# Fitting a nanobody to a DUF7736 domain-containing protein

The site on this DUF7736 domain-containing protein posed a mixed chemical problem. Its helices set hydrophobic side chains among charged ones, while its loops exposed backbone groups. A binder had to cover the greasy surface without stranding polar atoms away from water. All structures and binding effects described here were computed, so they are plausible estimates rather than measurements.

Target sequence: MNWKMTMEQLTQEQAIAFHDSGAWKQMGIRERAVFQMAQDRLCMPFSEFHKACEEVLGRPVYTHEFGMNRDGLQAELEGKAKAPTLEEILAMLPAEKTVVLMHNGE

Starting nanobody: QVQLVESGGALVQPGGSLRLSCAASGFTVSNHVMRWYRQAPGKEREWVAGMSVLFDTGSYEDSVKGRFTISRDDARNTVYLQMNSLKPEDTAVYYCNVRKGRDYWGQGTQVTVSS

Structure prediction before any mutation:
């Protein structure tokens, strides 16, 4: 089931207002991850969304996973899927970027 | 400090019911993805159910859908697996799991479904 089909989407104006007002700060870490994952538009600082996802999932989450494997992250949040291996994460990127991730990701 | 302790496993007849418990310490269960796995003799550990962080709902492996229900009691920091309509093929050691930097497992609790 796609959460986006069951949650009201913020308009661009609403998302900017939510972000800028700091309304997301009243959410706990779980709620930040869940709320932002269900929105089409970023409504909190990406760094806060990223941090929330890492805490909930209990692992480092590479930034390209959000663009290239969002459905997989959602399945992981739903408890349906195991975390991908480092090899699987690197396979999501073009080869020229792999060296940078290996230095940063170990 | 992360610890998971499963309990509630027993010998039951086909068609019976059991409720497994996973008492957690060292973290708050509602802030993490909690899962149940099982391992039958001679087989690899397989995923059974996961507690979604969204709306306290569960996800399930196909063979247990409609029979098993995962739930959470935040006040007790405990996750449950209600198992109904048990079949001999449900016989396994059941493990609770959380990932918090690494995978943590409990000791497991034995469920045996036999006539």
């Amino acid at each position: 089931m796609n959460w986006k089909m069951t949650m009201e989407q913020l308009t661009q104006e609403q998302a900017i207002a939510f972000h800028d007002s700091g309304a997301w700060k009243q959410m706990g870490i779980r709620e930040r991850a869940v709320f932002q994952m269900a929105q089409d538009r970023l409504c909190m600082p990406f760094s806060e969304f990223h941090k929330a996802c890492e805490e909930v999932l209990g692992r480092p989450v590479y930034t390209h996973e959000f663009g290239m494997n969002r459905d997989g992250l959602q399945a992981e949040l739903e408890g349906k899927a195991k975390a991908p291996t480092l090899e699987e994460i690197l396979a999501m990127l073009p080869a020229e970027k792999t060296v940078v991730l290996m230095h940063n990701g170990e | 400090q992360v610890q998971l302790v499963e309990s509630g496993g027993a010998l039951v007849q086909p068609g019976g019911s059991l409720r497994l418990s996973c008492a957690a310490s060292g973290f708050t269960v509602s802030n993490h993805v909690m899962r149940w796995y099982r391992q039958a003799p001679g087989k690899e550990r397989e995923w059974v159910a996961g507690m979604s962080v969204l709306f306290d709902t569960g996800s399930y492996e196909d063979s247990v859908k409609g029979r098993f229900t995962i739930s959470r009691d935040d006040a007790r920091n405990t996750v449950y697996l209600q198992m109904n309509s048990l079949k001999p093929e449900d016989t396994a050691v059941y493990y609770c799991n959380v990932r918090k930097g690494r995978d943590y497992w409990g000791q497991g609790t034995q469920v045996t479904v036999s006539s």

Residues are numbered sequentially along each chain, not by an antibody scheme. The nanobody's binding loops are CDR1, CDR2 and CDR3. Each trial mutated the incumbent, the best design up to that point.

## Trial 1: Ser30→Ile

With Ser30→Ile, the binder was predicted to bind the target more readily, and the variant became the incumbent. In CDR1, serine had only grazed target Arg30, whereas isoleucine hydrogen-bonded to it through its own backbone. Binder Arg72 also ceased to lie close to that arginine. A better-placed backbone and less repulsion between positive charges may both have helped.

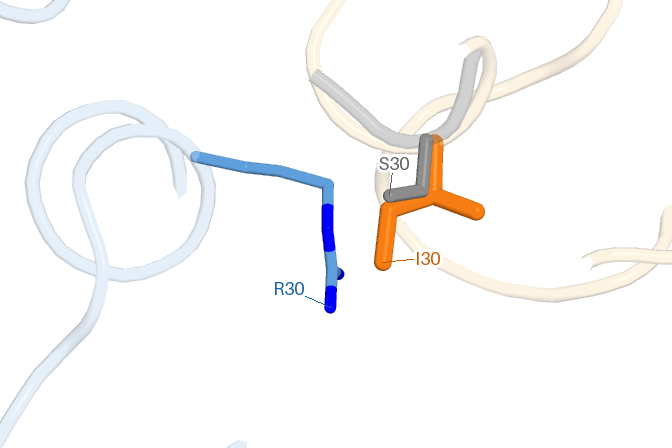
Ser30→Ile beside target Arg30, with the old side chain gray, the new one orange and the target blue. The close-ups each come from a single predicted structure, whose polar contacts are dashed; the text goes by what most predictions agree on, which may be fewer bonds.

## Trial 2: Val33→Asn/Leu54→Ile/Arg102→Gly

In silico, Val33→Asn/Leu54→Ile/Arg102→Gly sharply lowered the expected affinity. Val33 in CDR1 had rested against target Leu77, Leu54 in CDR2 against target Trp3, Val34 and Glu78, and Arg102 in CDR3 had skimmed target Gly58. The variant could not be placed reliably, leaving its contacts unknown. Polar asparagine may have suited a leucine neighbor poorly, but its effect was not isolated.

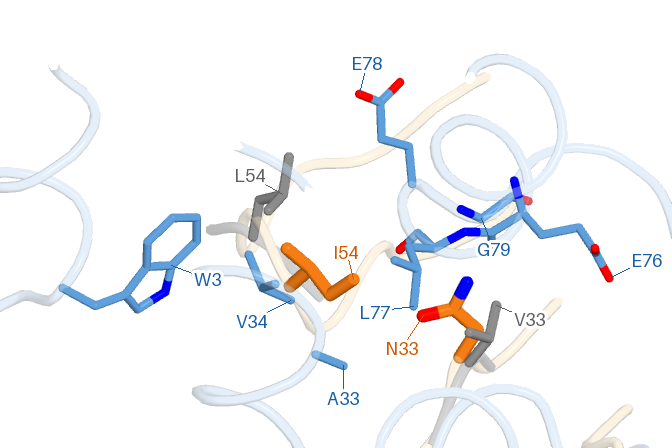
Leu54→Ile and Val33→Asn, overlaid on the earlier pose near target Trp3, Val34 and Leu77.

## Trial 3: Val33→Phe/Gly50→Ala/Leu54→Ala

The modelled interaction between the target and the Val33→Phe/Gly50→Ala/Leu54→Ala variant suffered badly. No dependable complex emerged. The mutations added bulk beside target Leu77 and where CDR2's Gly50 had brushed target Glu78 and Gly79, while trimming the side chain covering target Trp3 and Val34. Either crowding or lost packing could have been responsible.

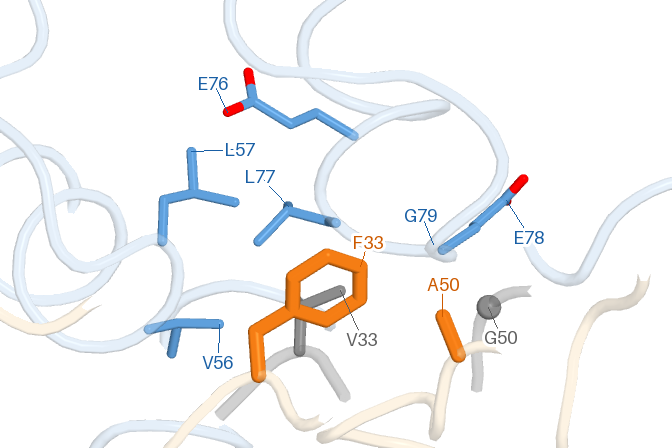
Val33→Phe and Gly50→Ala near target Leu77, Glu78 and Gly79.

## Trial 4: Ser52→Val/Phe55→Arg/Arg102→Gly

The computed verdict on Ser52→Val/Phe55→Arg/Arg102→Gly was a probable large loss in affinity. In CDR2, Ser52 had lain against target Glu78 and Phe55 against target Lys4. Valine removed a hydroxyl beside an acid, and glycine may have loosened CDR3, but without a trustworthy structure or separate tests the blame could not be assigned.

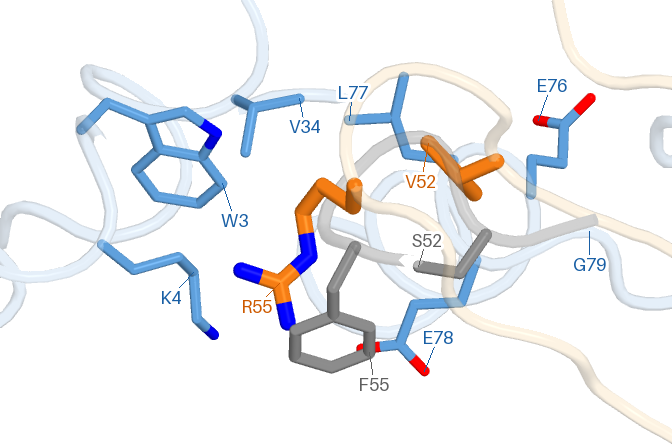
Ser52→Val and Phe55→Arg, overlaid on the earlier pose near target Trp3, Lys4 and Glu78.

## Trial 5: Asn31→Arg

The Asn31→Arg variant, set against the incumbent, was predicted to be a far weaker binder. CDR1's Asn31 had made only glancing contact with target Ile29, Arg30 and Val56. The new arrangement was uncertain, but a long cationic side chain may have been crowded there or repelled by target Arg30.

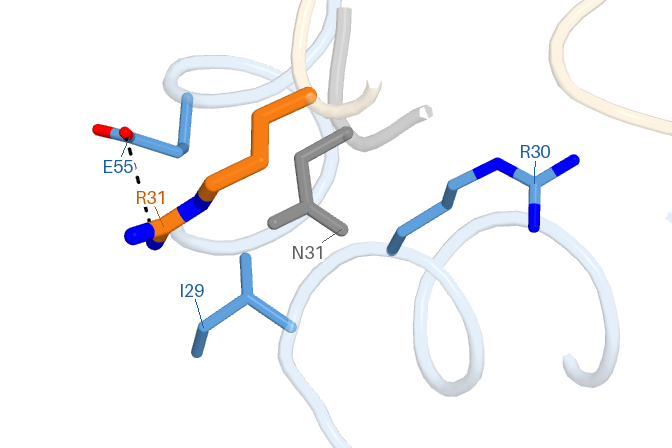
Asn31→Arg near target Ile29, Arg30 and Glu55.

## Trial 6: His32→Tyr/Val33→Met/Lys100→Arg

His32→Tyr/Val33→Met/Lys100→Arg on the binder sent predicted binding far below the incumbent's. CDR1's His32 had leaned on target Glu55 and hydrogen-bonded to its backbone, Val33 had met target Leu77, and CDR3's Lys100 had scarcely reached target Glu55 and Gly58. Enlarging adjacent CDR1 residues may have spoiled their fit, although no reliable model showed how.

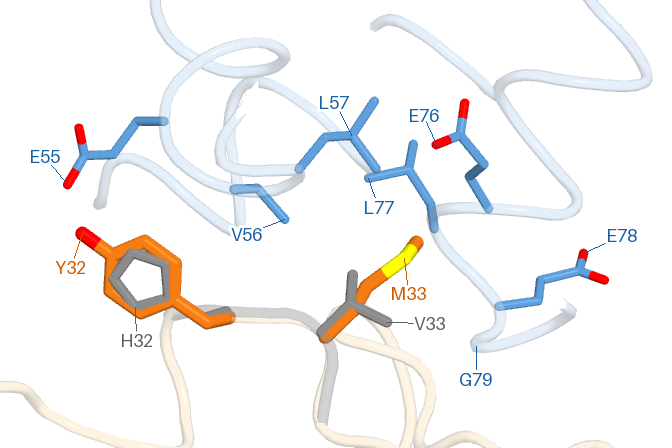
Val33→Met and His32→Tyr, overlaid on the earlier pose near target Glu55 and Leu77.

## Trial 7: Val53→Pro

Carrying Val53→Pro, the binder was expected to bind much less readily. CDR2's Val53 had nestled among target Arg30, Val56 and Leu77, its backbone hydrogen-bonding to that arginine and to the leucine's backbone. Proline lacks an amide hydrogen and restricts the chain's shape, so it plausibly disrupted this pairing. The variant found no convincing position.

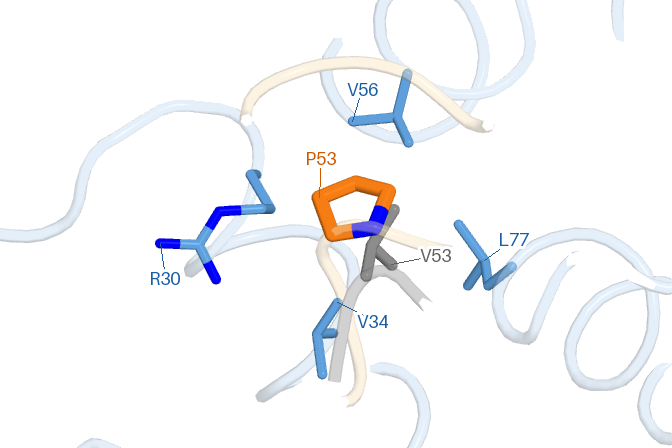
Val53→Pro, overlaid on the earlier pose among target Arg30, Val34, Val56 and Leu77.

## Trial 8: Gly50→Ser/Leu54→Ser/Gly101→Ser

In silico, Gly50→Ser/Leu54→Ser/Gly101→Ser greatly reduced predicted affinity. CDR3's Gly101 had formed a backbone-to-backbone hydrogen bond with target Gly58. Replacing the glycines may have hindered close approach there and at target Gly79, while serine at binder position 54 offered little cover for target Trp3 and Val34. The complex was too uncertain to distinguish these explanations.

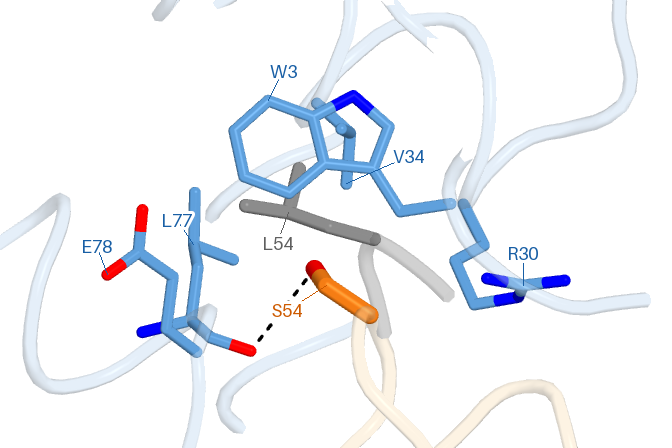
Leu54→Ser near target Trp3, Val34 and Glu78.

## Trial 9: Gly50→Asp/Ser52→Arg/Arg99→Lys

The predicted interaction of the target with the Gly50→Asp/Ser52→Arg/Arg99→Lys variant suffered heavily. Aspartate brought a negative charge near target Glu78, and arginine added bulk beside the same residue. Lysine shortened the CDR3 side chain that had lain against target Gly58. Any of these could have mattered, and the new contacts remained unresolved.

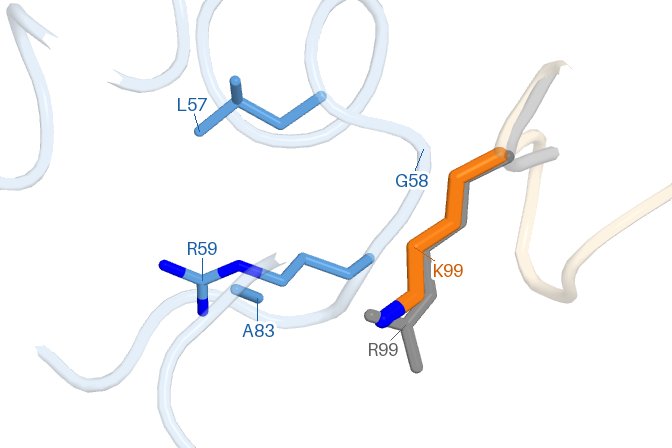
Arg99→Lys, overlaid on the earlier pose near target Gly58, Arg59 and Ala83.

## Trial 10: Ser52→Ala

For Ser52→Ala, the prediction read as a steep loss in affinity. Alanine removed only the hydroxyl from the residue touching target Glu78, yet the binder no longer settled into a credible pose. This suggested that polarity mattered here, even though serine had shown no hydrogen bond to the target.

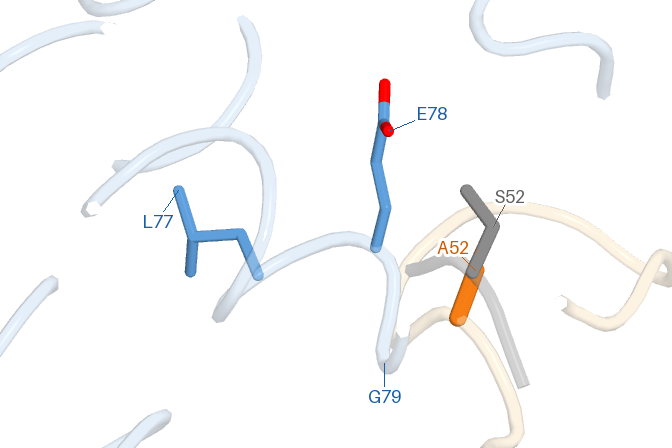
Ser52→Ala beside target Leu77, Glu78 and Gly79.

## Trial 11: Val33→Lys

Compared with the incumbent, the Val33→Lys variant was modelled as a much weaker binder. Valine had given target Leu77 a compact hydrophobic partner. Lysine's placement was unclear, but burying its charge there would presumably have meant shedding water with little in return.

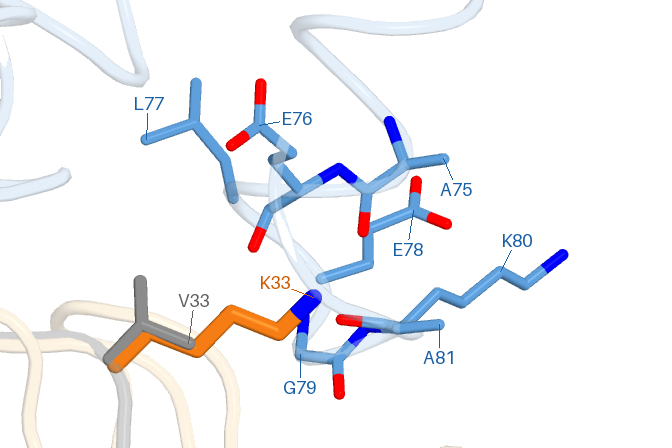
Val33→Lys, overlaid on the earlier pose near target Glu76, Leu77 and Glu78.

## Trial 12: His32→Tyr

His32→Tyr on the binder left computed binding far down against the incumbent. Tyrosine kept an aromatic ring, but it is larger and lacks histidine's ring nitrogens, so it probably could not reproduce the hydrogen bond to the backbone of target Glu55. The pose was unreliable, but this part of trial 6 was evidently harmful on its own.

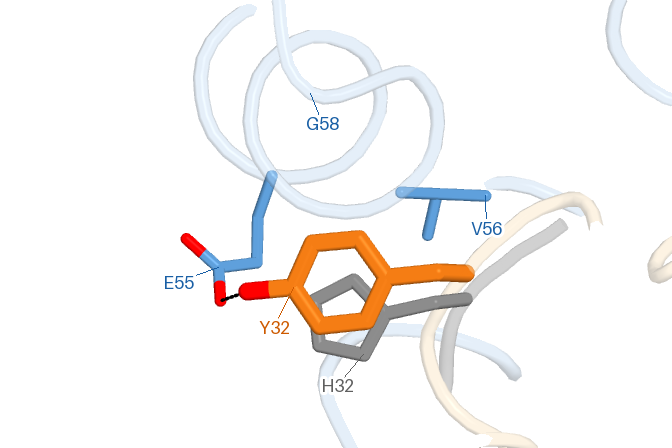
His32→Tyr near target Glu55, Val56 and Gly58.

## Trial 13: Val33→Leu

With Val33→Leu, the binder was predicted to engage the target far less readily. Leucine preserved the hydrophobic character facing target Leu77, yet gave no well-defined complex. Shape therefore seemed important: valine is shorter and branches next to the backbone, which may have fitted the space or supported the loop.

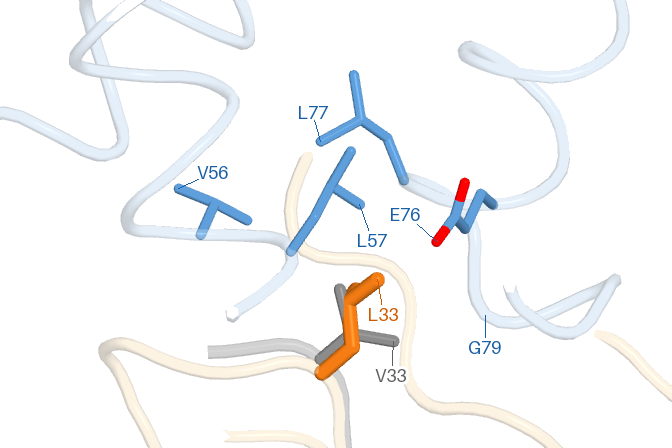
Val33→Leu near target Val56, Leu57 and Leu77.

## Trial 14: Ser52→Asn

In silico, Ser52→Asn raised the expected affinity, and it joined Ile30 in the incumbent. Asparagine sat against target Glu78 as serine had, consistent with a preference for a small, neutral polar group.

The contacts changed instead around target Arg30. Binder Leu54 gained packing and a backbone hydrogen bond there, binder Ile30 traded its hydrogen bond for packing, and binder Val53 stopped packing against it. The benefit may thus have been indirect.

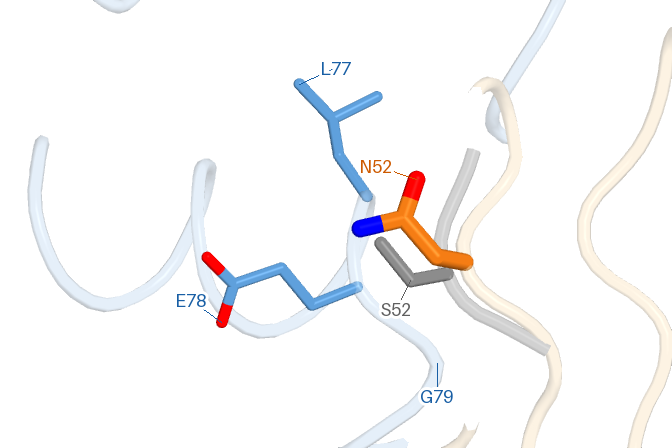
Ser52→Asn beside target Leu77, Glu78 and Gly79.

## Trial 15: Gly50→Met

The computed interaction between the target and the Gly50→Met variant suffered severely. Glycine had just reached target Glu78 and Gly79, and methionine could not be modelled there with confidence. The absence of a side chain may have been what let that stretch of the target approach.

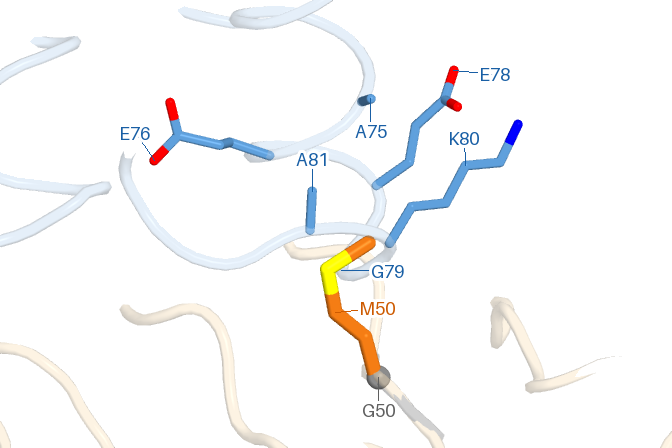
Gly50→Met, overlaid on the earlier pose near target Glu78, Gly79 and Lys80.

## Trial 16: Arg99→Tyr

The prediction for Arg99→Tyr pointed to a large loss in affinity. Arginine had rested against target Arg59; tyrosine kept that contact and added target Gly58 and Ala83. Meanwhile, binder Leu54 left target Arg30 and Glu31 for Gln74, Leu77 and Glu78, losing its backbone hydrogen bond. These contacts did not clearly explain the result: touching more of the target was no guarantee of a gain.

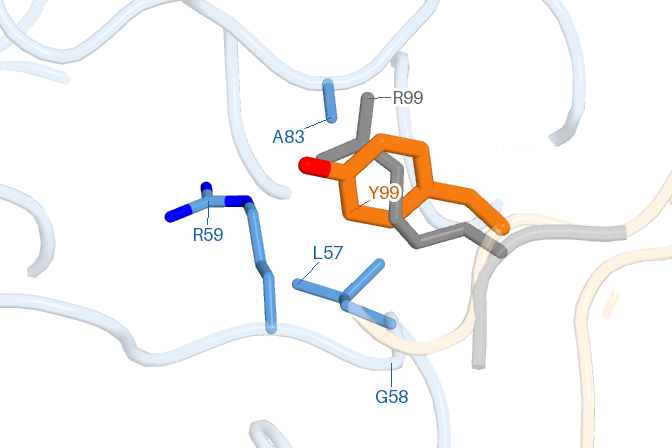
Arg99→Tyr near target Gly58, Arg59 and Ala83.

## Trial 17: His32→Leu

The His32→Leu variant, set beside the incumbent, was predicted to bind far more weakly. Leucine's side chain could not replace the hydrogen bond to the backbone of target Glu55, and no secure pose emerged. Together with the tyrosine result, this suggested a need for histidine's particular size and polarity.

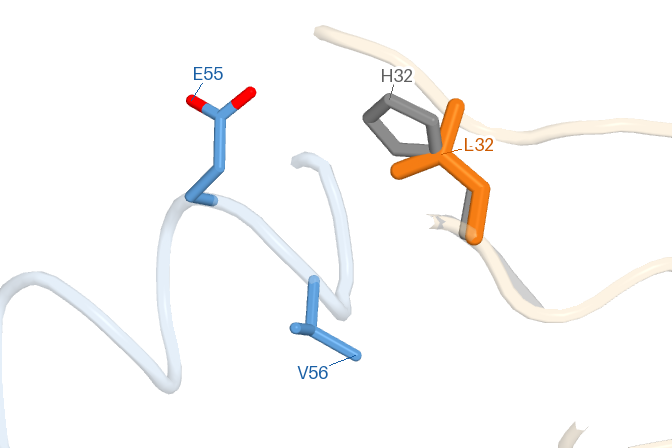
His32→Leu, overlaid on the earlier pose near target Glu55 and Val56.

## Trial 18: Ile30→Gln/Leu54→Met/Phe55→Arg

Ile30→Gln/Leu54→Met/Phe55→Arg on the binder moved predicted binding above the incumbent's, and all three mutations were kept. Gln30 replaced isoleucine's packing against target Arg30 with a backbone hydrogen bond. Leu54 had contacted target Arg30, Glu31 and Val34; flexible Met54 gave up the hydrogen bond to Arg30 and spread across target Val34, Met37, Gln74, Leu77 and Glu78. Phe55 had grazed target Val34, whereas Arg55 lay against target Trp3, where a cation could favor the aromatic ring.

Binder Val53 lost its hydrogen bond to target Arg30 and its packing with target Val56, and binder Arg99 came away from target Arg59. The new contacts presumably outweighed these losses, but no single mutation could be credited.

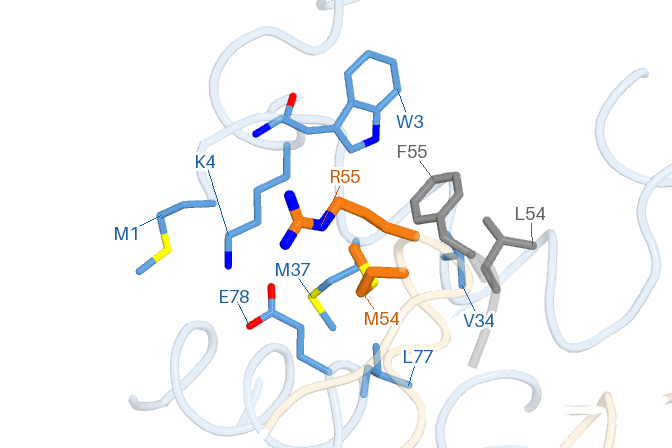
Leu54→Met and Phe55→Arg near target Trp3, Val34, Met37 and Leu77, with the old binder overlaid on the new pose.

## The resulting design

The best design came from trial 18 and differed from the start by Ser30→Gln/Ser52→Asn/Leu54→Met/Phe55→Arg. It was predicted to bind far better than the starting nanobody, with a confidently modelled interface.

Final nanobody: QVQLVESGGALVQPGGSLRLSCAASGFTVQNHVMRWYRQAPGKEREWVAGMNVMRDTGSYEDSVKGRFTISRDDARNTVYLQMNSLKPEDTAVYYCNVRKGRDYWGQGTQVTVSS

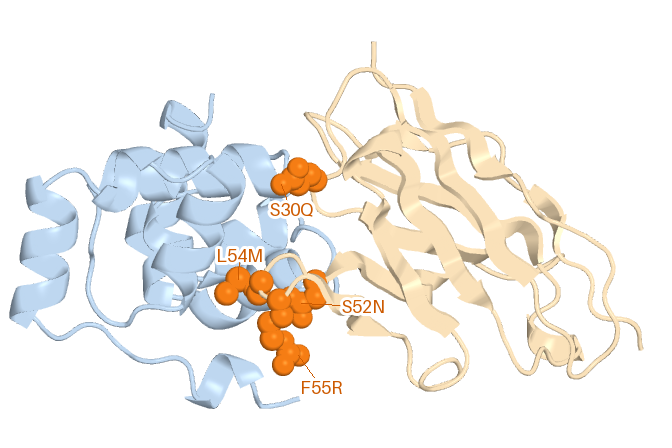
The final complex, with the target pale blue, the binder pale orange and side chains that differ from the start as orange spheres.

## What this target wants from a binder

The predictions favored a CDR2 with polar Asn52 beside target Glu78, Val53 paired backbone to backbone with target Leu77, and a sizeable hydrophobic residue at position 54 over target Val34. Binder Met54, Arg55 against target Trp3, and Gln30 at target Arg30 were supported only as a set.

They also favored keeping hydrogen bonds to the target's backbone, from binder His32 to target Glu55 and binder Gly101 to target Gly58. Binder Arg35, Trp47 and Ser59, never mutated, bonded to the backbone between target Glu76 and Ala81. Binder Arg72 again lay near target Arg30 in the final design, so that like-charge pairing appeared tolerable.

On the binder, the predictions favored retaining Asn31, Val33, Gly50 and Arg99 despite their modest contacts. They argued against arginine at 31, tyrosine or leucine at 32, longer or charged side chains at 33, bulk at 50, alanine at 52, proline at 53 and tyrosine at 99.